Antibody substitutions against a VapC family toxin

A tryptophan in a surface loop marks one edge of this site on a bacterial VapC family toxin, part of a type II toxin-antitoxin system. The rest is largely helical, mixing leucines and phenylalanines with lysine, arginine and asparagines. All structures and outcomes here were predicted by computer, and none was measured.

Target sequence: MKYLVDTNVCIFLMKNTYPAMTRRFLSMDPSDFYISSVTLYELEYGAEKSKWGERNRNNLMLFLSPFSIIPFDSNDAYYAGKIRNYLEEKGTLIGPYDIQIAAQGLARNMVVLTHNVDEFKRVPDLKTEDWVA

Starting antibody Fv: VH: DVQLQESGPSLVKPSQTLSLTCSVTGDSVTSYDWSWIRKFPGNRLEYMGYVDIDGDTNYNPSLKSRISITRDTSKNQYYLDLNSVTTEDTATYYCANFWGEYWGQGTLVTVSA VL: DIVLTQSPATLSVTPGNSVSLSCRASQSIGKSLHWYQQKSHESPRLLIKAASELMSGIPSRFSGSGSGTDFTLSINSVETEDFGMYFCQQNYFMLVTFGGGTKLEIK

Here is the predicted structure of the unmutated complex.
Amino acid sequence: MKYLVDTNVCIFLMKNTYPAMTRRFLSMDPSDFYISSVTLYELEYGAEKSKWGERNRNNLMLFLSPFSIIPFDSNDAYYAGKIRNYLEEKGTLIGPYDIQIAAQGLARNMVVLTHNVDEFKRVPDLKTEDWVA
Amino acid sequence: DVQLQESGPSLVKPSQTLSLTCSVTGDSVTSYDWSWIRKFPGNRLEYMGYVDIDGDTNYNPSLKSRISITRDTSKNQYYLDLNSVTTEDTATYYCANFWGEYWGQGTLVTVSA
Amino acid sequence: DIVLTQSPATLSVTPGNSVSLSCRASQSIGKSLHWYQQKSHESPRLLIKAASELMSGIPSRFSGSGSGTDFTLSINSVETEDFGMYFCQQNYFMLVTFGGGTKLEIK
Repeated sequence: MKYLVDTNVCIFLMKNTYPAMTRRFLSMDPSDFYISSVTLYELEYGAEKSKWGERNRNNLMLFLSPFSIIPFDSNDAYYAGKIRNYLEEKGTLIGPYDIQIAAQGLARNMVVLTHNVDEFKRVPDLKTEDWVA
Repeated sequence: DVQLQESGPSLVKPSQTLSLTCSVTGDSVTSYDWSWIRKFPGNRLEYMGYVDIDGDTNYNPSLKSRISITRDTSKNQYYLDLNSVTTEDTATYYCANFWGEYWGQGTLVTVSA
Repeated sequence: DIVLTQSPATLSVTPGNSVSLSCRASQSIGKSLHWYQQKSHESPRLLIKAASELMSGIPSRFSGSGSGTDFTLSINSVETEDFGMYFCQQNYFMLVTFGGGTKLEIK
């Protein structure tokens, strides 16, 4: 099973906010986990904006070391266009970065690991799991 | 440069609380994540836990019921409290930053009746 | 808990020869593996961060390699000041453990 870990779950793991979730990750093969380049962008921005930027960037680089980073490519963009148009027609649009992560989840047949399930479940056929609950 | 120095009792009786202080000079105690590590007889190291720059803590699960790590920004110090000690807690205790760049000299604490 | 197994427990070497010290993790930890040296009556000293990043002030004869579960500290042309204890430490997900150590001693 391939998991795409969203930005908030990455933050929870880096701070060990939910120890049970962290232990579940530790019990699994890191080759099953993927992080979007969109998530990486958000985390890099967060580190750059922080007073503790260098510390946060060092922590980020070490956190990311066992995971695969997936770039947002042209096939992902194709799915993102379809998702955005569908959600606009339904009046249930979600954030632009969430659309990109959802697109990668669909395009690559991955389960999106998120605590924000209500937003991601608006995307048809997208698999989501919330390991915080 | 950052310097660390442990202080506290060298002898503690079983069932008491072991309390140690790490004094930080050369930078603010709020600039790093701060750790306690101990070395048992026989050269085994054990990571005890840390306090981060936000004041949140993360403890070794084997110690979680007994350990408390705190800091005092006005004194530029951070502290270890280990409750209900036994002779198995006899060790050299070190303070260090999380990334291991700066270490105190270590202090031997013996737990005996 | 992530267990780090260091081998050998003791390594005897003639100065001038090269050695490799092994650290194996019970599960994949990416590059979250660090190497420390501790000489008698001294505090630990960080040699290598993140599997392969040599710390400032550490002689270039020290190097680190590996990722995942298998890690190696190499010392090219061991010098007399290199004898002592060597520990690996992991901090994957900020959950920290140490290996049991390797004693490097004169042959």

Numbering is sequential along each chain. Antibody residues are labelled VH or VL, and unlabelled residues are the toxin's.

In the starting model, VH Asp33 formed a salt bridge with Arg55, VH Asp52 and VH Asp54 paired with Lys15, and VH Asn58 hydrogen-bonded to Asn16. In CDR-L3, VL Tyr92 and VL Phe93 covered a nonpolar patch around Leu26.

Trial 1. VH I53F/VL S32T left predicted affinity about unchanged. VH Ile53, in CDR-H2, had rested against Trp52 and Arg55, whereas phenylalanine kept only Trp52. In CDR-L1, VL Ser32 had packed against Leu62, which threonine merely grazed. Extra bulk brought no closer fit, and the starting design was kept.

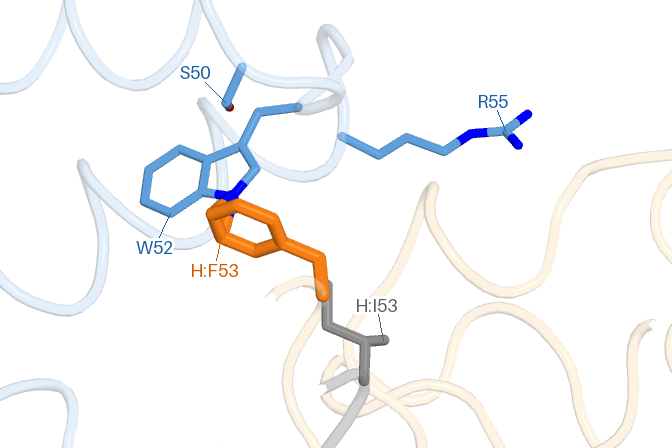
VH I53F beside Trp52 and Arg55, with the old side chain gray, the new one orange and toxin residues blue. Here and below, any dashes link polar atoms that lie close in one sampled model; a bond that most other predictions lack is treated as absent in the text.

Trial 2. With VL S32L/F93K, computed binding went down sharply. No reliable complex emerged, so only the old contacts offer clues. VL Phe93 had lain among Thr22, Phe25, Leu26, Phe63 and Phe67, where burying a lysine's charge would probably be costly. Leucine at VL 32 may also have crowded Leu62.

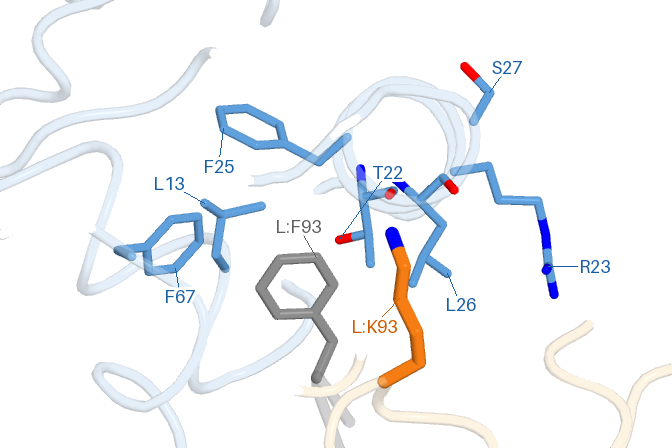
VL F93K, laid onto the earlier design's pose, near Phe25, Leu26 and Phe67.

Trial 3. VH I53L scored about level with the starting design, which stayed in place. Leucine gave up isoleucine's packing on Trp52 and Arg55 and only brushed Asn56, while VH Trp99 in CDR-H3 gained packing on Asn59. The exact fit at VH 53 appeared to matter little.

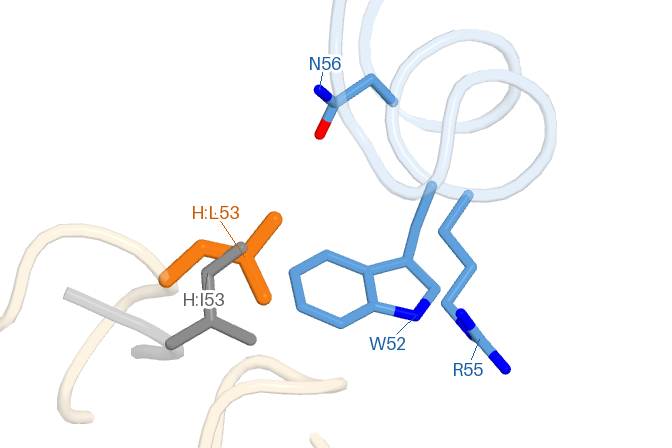
VH I53L near Trp52, Arg55 and Asn56.

Trial 4. The calculation strongly disfavored VH D33Y/VL F93V. The variant could not be placed with confidence. Tyrosine removed the CDR-H1 charge that had paired with Arg55, and valine offered much less reach into the nonpolar patch than phenylalanine. Either loss, or both, could have been responsible.

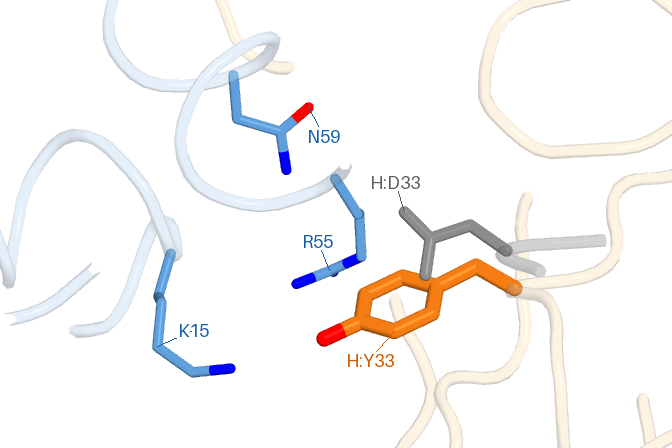
VH D33Y, laid onto the earlier design's pose, near Lys15, Arg55 and Asn59.

Trial 5. VH T30Y/S31W scored below the starting design. Both original CDR-H1 residues had made only glancing contact with Trp52. Aromatic rings can stack against a tryptophan, but this variant yielded no dependable pose, perhaps because two large neighbors were more than the loop could accommodate.

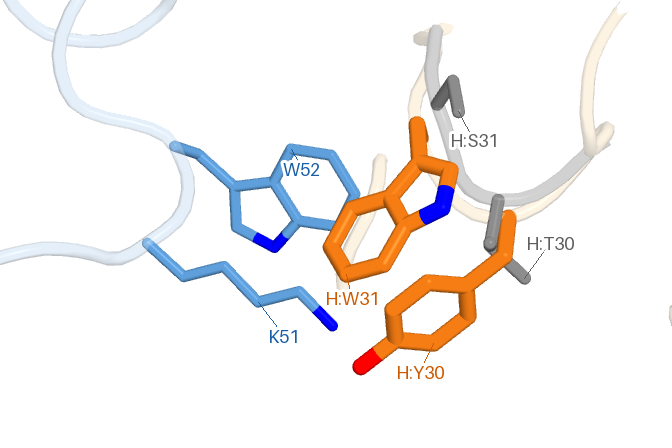
VH S31W and VH T30Y, laid onto the earlier design's pose, near Lys51 and Trp52.

Trial 6. Predicted affinity fell steeply with VL K49A/N91D. Framework residue VL Lys49 had scarcely touched the toxin's Asn58, and VL Asn91 in CDR-L3 had scarcely touched Leu62. Such faint contacts do not explain the drop, and the new pose was uncertain. One possibility is that aspartate placed an unpaired charge beside a nonpolar side chain.

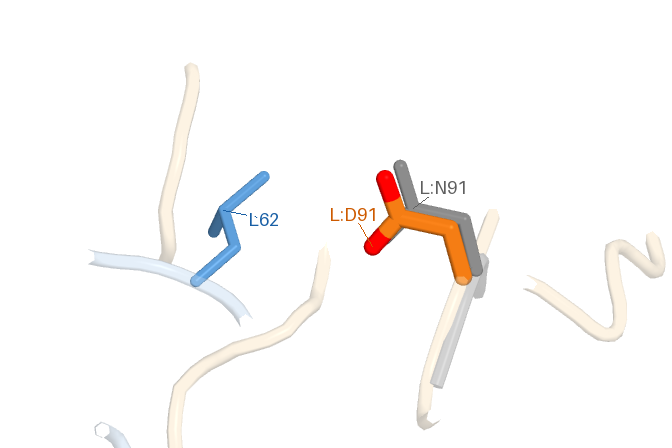
VL N91D beside Leu62.

Trial 7. VL S28G/S32F was disfavored by the calculation. The two CDR-L1 serines had packed on Pro30 and Leu62, respectively, and no trustworthy pose was found without them. Glycine may have loosened the loop, and phenylalanine may have been too large for VL 32, as suspected for leucine in trial 2.

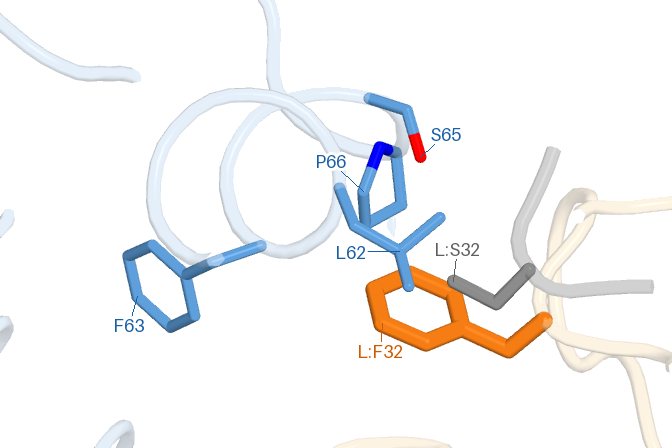
VL S32F near Leu62, Phe63, Ser65 and Pro66.

Trial 8. Predicted affinity rose with VL F93L. Leucine kept phenylalanine's contacts with Thr22, Phe25, Leu26, Phe63 and Phe67 and also reached Leu13. Next door, VL Tyr92 gained Phe67, and VL Met94 shifted from Asn59 to Met14. A branched, flexible side chain probably settled into this patch better than a flat ring. As the only substitution, it earned the credit, and this became the best design so far.

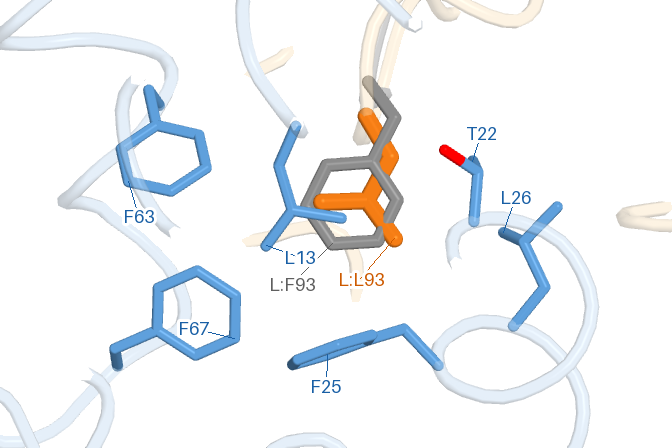
VL F93L among Leu13, Thr22, Phe25, Leu26, Phe63 and Phe67.

Trial 9. VH S31N/VL L93Y scored below the best design so far. VH Asn31 kept the backbone hydrogen bond to Arg55 that serine made in that design, and added packing and a hydrogen bond with Trp52. VL Tyr93 touched the same residues as leucine, but VL Tyr92 lost Phe67. The returning ring, now with a polar hydroxyl, may have fitted less well despite its similar contacts.

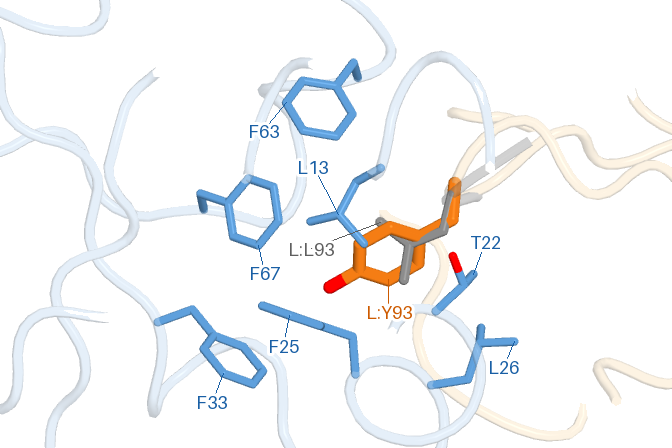
VL L93Y among Leu13, Phe25, Leu26, Phe63 and Phe67.

Trial 10. Computed binding held roughly steady with VL G30V. In CDR-L1, glycine had only skimmed Ser65 and Pro66, while valine packed on Pro66. However, VL Ile2 lost Leu26, VL Tyr92 lost Phe67 and VL Leu93 lost Thr22. The gain and losses may have cancelled, and glycine was retained.

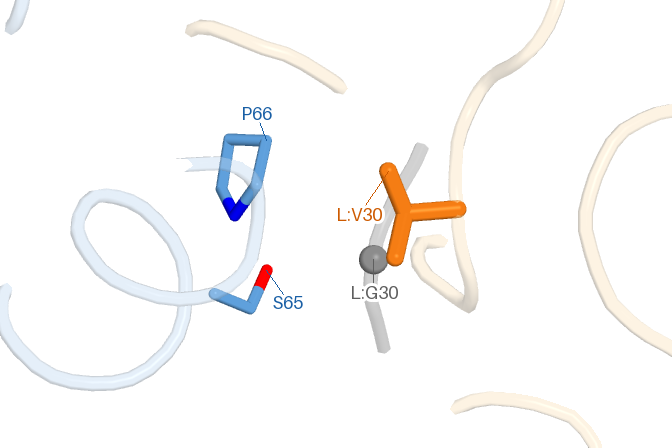
VL G30V beside Ser65 and Pro66.

Trial 11. The calculation showed no clear preference for or against VH Y32V/VL Y92F. VH Tyr32 had been in marginal contact with Arg55, and valine made no lasting contact. VL Phe92 kept Leu26, Pro66 and Phe67 but lost Pro30, suggesting that the ring mattered more than tyrosine's hydroxyl. Neither substitution was carried forward.

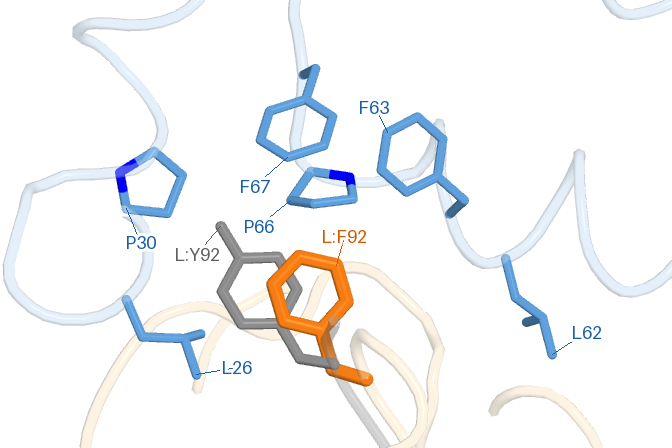
VL Y92F near Leu26, Pro30, Pro66 and Phe67.

Trial 12. For VL K31L/Y92K, computed binding went down. VL Leu31 preserved the CDR-L1 backbone hydrogen bond to Ser65 and added packing there. VL Lys92 still lay along Leu26 and Pro66 but lost tyrosine's contacts with Pro30 and Phe67. Trading a broad ring for a slender, charged chain on this nonpolar surface was the likelier cause.

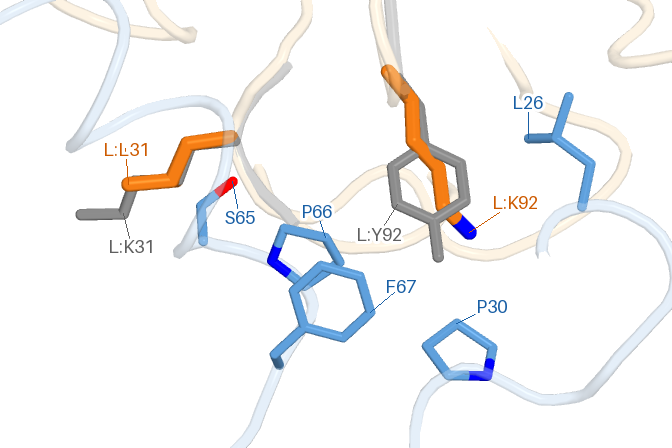
VL Y92K and VL K31L near Leu26, Pro30, Ser65, Pro66 and Phe67.

Trial 13. VH D33A/VL G30K scored far below the best design so far. No convincing pose was obtained. VH Asp33 only grazed Arg55 in the preceding model, yet this second steep drop on replacing it hinted that its charge mattered. Lysine at VL 30 could also have crowded Ser65 and Pro66.

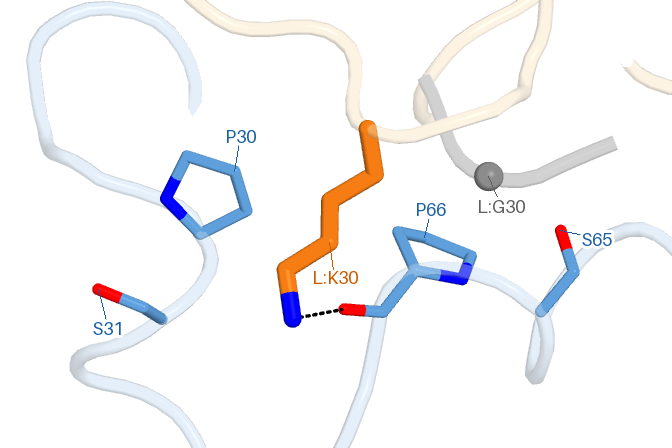
VL G30K near Pro30, Ser65 and Pro66.

Trial 14. VH D52Y/VL L93V brought a large fall in predicted affinity. The binding mode was left unresolved. Tyrosine could not reproduce the salt bridge from VH Asp52 to Lys15, and valine was probably too short to fill leucine's place. As in trial 4, valine arrived together with the loss of an aspartate, so their effects could not be separated.

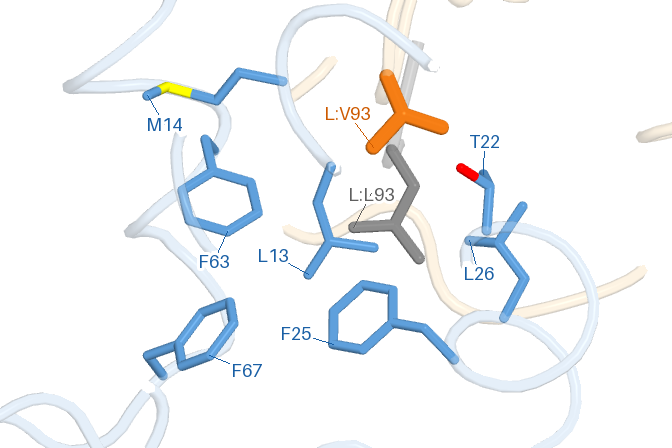
VL L93V near Leu13, Phe25, Leu26, Phe63 and Phe67.

Trial 15. The calculation disfavored VL G30S/L95F. VL Ser30 packed on Pro66, and VL Phe95 in CDR-L3 added Asn16 and Thr22 to leucine's contact with Leu26. Meanwhile VL Ile2, VL Tyr92 and VL Leu93 lost the same contacts as in trial 10. Since that trial had been neutral, those losses alone do not explain this result, and the larger ring may have been an awkward fit.

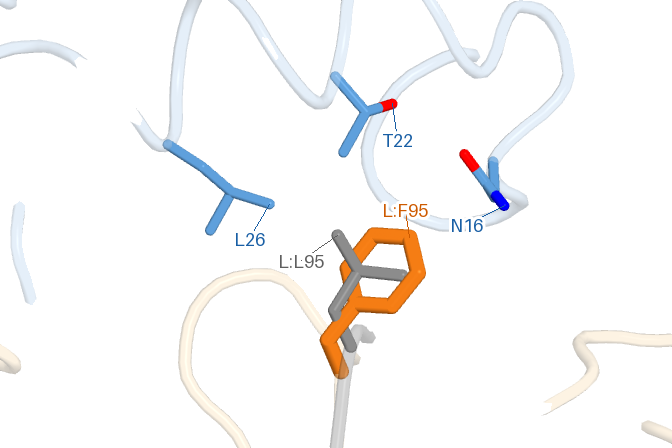
VL L95F near Asn16, Thr22 and Leu26.

Trial 16. Computed binding went up with VH S31N/VL Y92W. VL Trp92 kept tyrosine's packing on Leu26, Pro30, Pro66 and Phe67, extended it to Phe63 and hydrogen-bonded to that residue's backbone. An indole offers both a wide nonpolar face and an NH donor, which plausibly suited this spot. VH Asn31 packed on Trp52 but lost the backbone bond to Arg55. Neither substitution was tested alone, and both entered the best design so far.

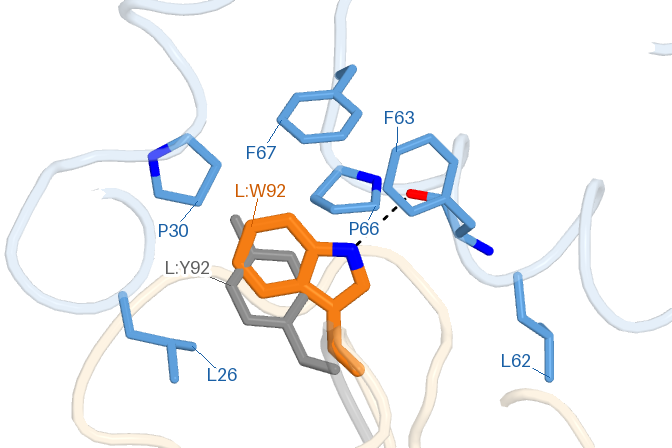
VL Y92W among Leu26, Pro30, Phe63, Pro66 and Phe67.

Trial 17. VH I53V/VL K31I scored above the best design so far. VH Val53 kept the packing on Trp52 and Arg55, although VH Asn31 lost its contact with Trp52. VL Ile31 retained the backbone hydrogen bond to Ser65 and gained packing on Leu62. That new nonpolar contact may have helped, but the pair was assessed together and both substitutions were kept.

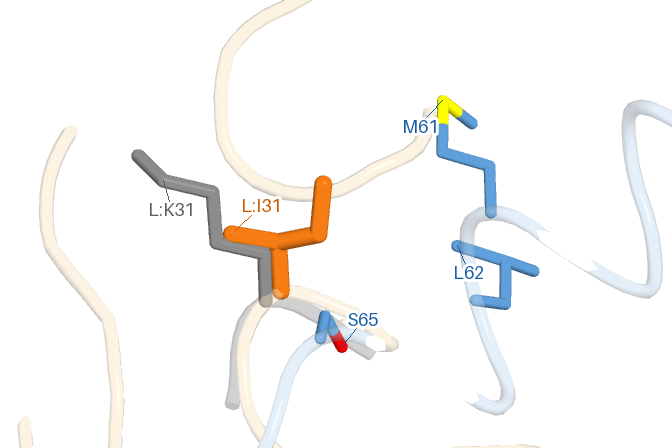
VL K31I near Met61, Leu62 and Ser65.

The best design overall combined VH S31N/I53V with VL K31I/Y92W/F93L. Its predicted affinity was far above that of the starting design, with moderate confidence in the modelled interface.

Final sequence: VH: DVQLQESGPSLVKPSQTLSLTCSVTGDSVTNYDWSWIRKFPGNRLEYMGYVDVDGDTNYNPSLKSRISITRDTSKNQYYLDLNSVTTEDTATYYCANFWGEYWGQGTLVTVSA VL: DIVLTQSPATLSVTPGNSVSLSCRASQSIGISLHWYQQKSHESPRLLIKAASELMSGIPSRFSGSGSGTDFTLSINSVETEDFGMYFCQQNWLMLVTFGGGTKLEIK

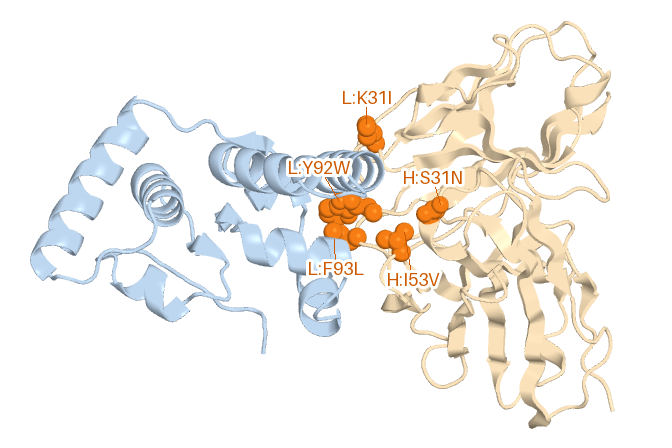
The final complex, with the toxin pale blue, the antibody pale orange and side chains that differ from the start as orange spheres.

Against this toxin, the predictions favored close nonpolar packing by VL alongside charge pairing by VH. The patch around Leu26, Phe63 and Phe67 was best served by leucine at VL 93, the only gain traced to a single substitution, and a broad aromatic at VL 92, preferably tryptophan with its bond to the Phe63 backbone. Leu62 was covered by VH Trp99, VL Ile31 and a small VL Ser32. On the polar side, the predictions favored keeping aspartates at VH 33, 52 and 54 opposite Arg55 and Lys15, with VH Asn58 facing Asn16. VH 53 accepted several nonpolar side chains.

The calculations argued against lysine at VL 92 or 93, valine or tyrosine at VL 93, bulky residues at VL 32, VL 95 or VH 30 and 31, the VL K49A/N91D pair, and removal of VH Asp33 or VH Asp52. All these warnings came from paired substitutions, so the blame on any one position remains an inference.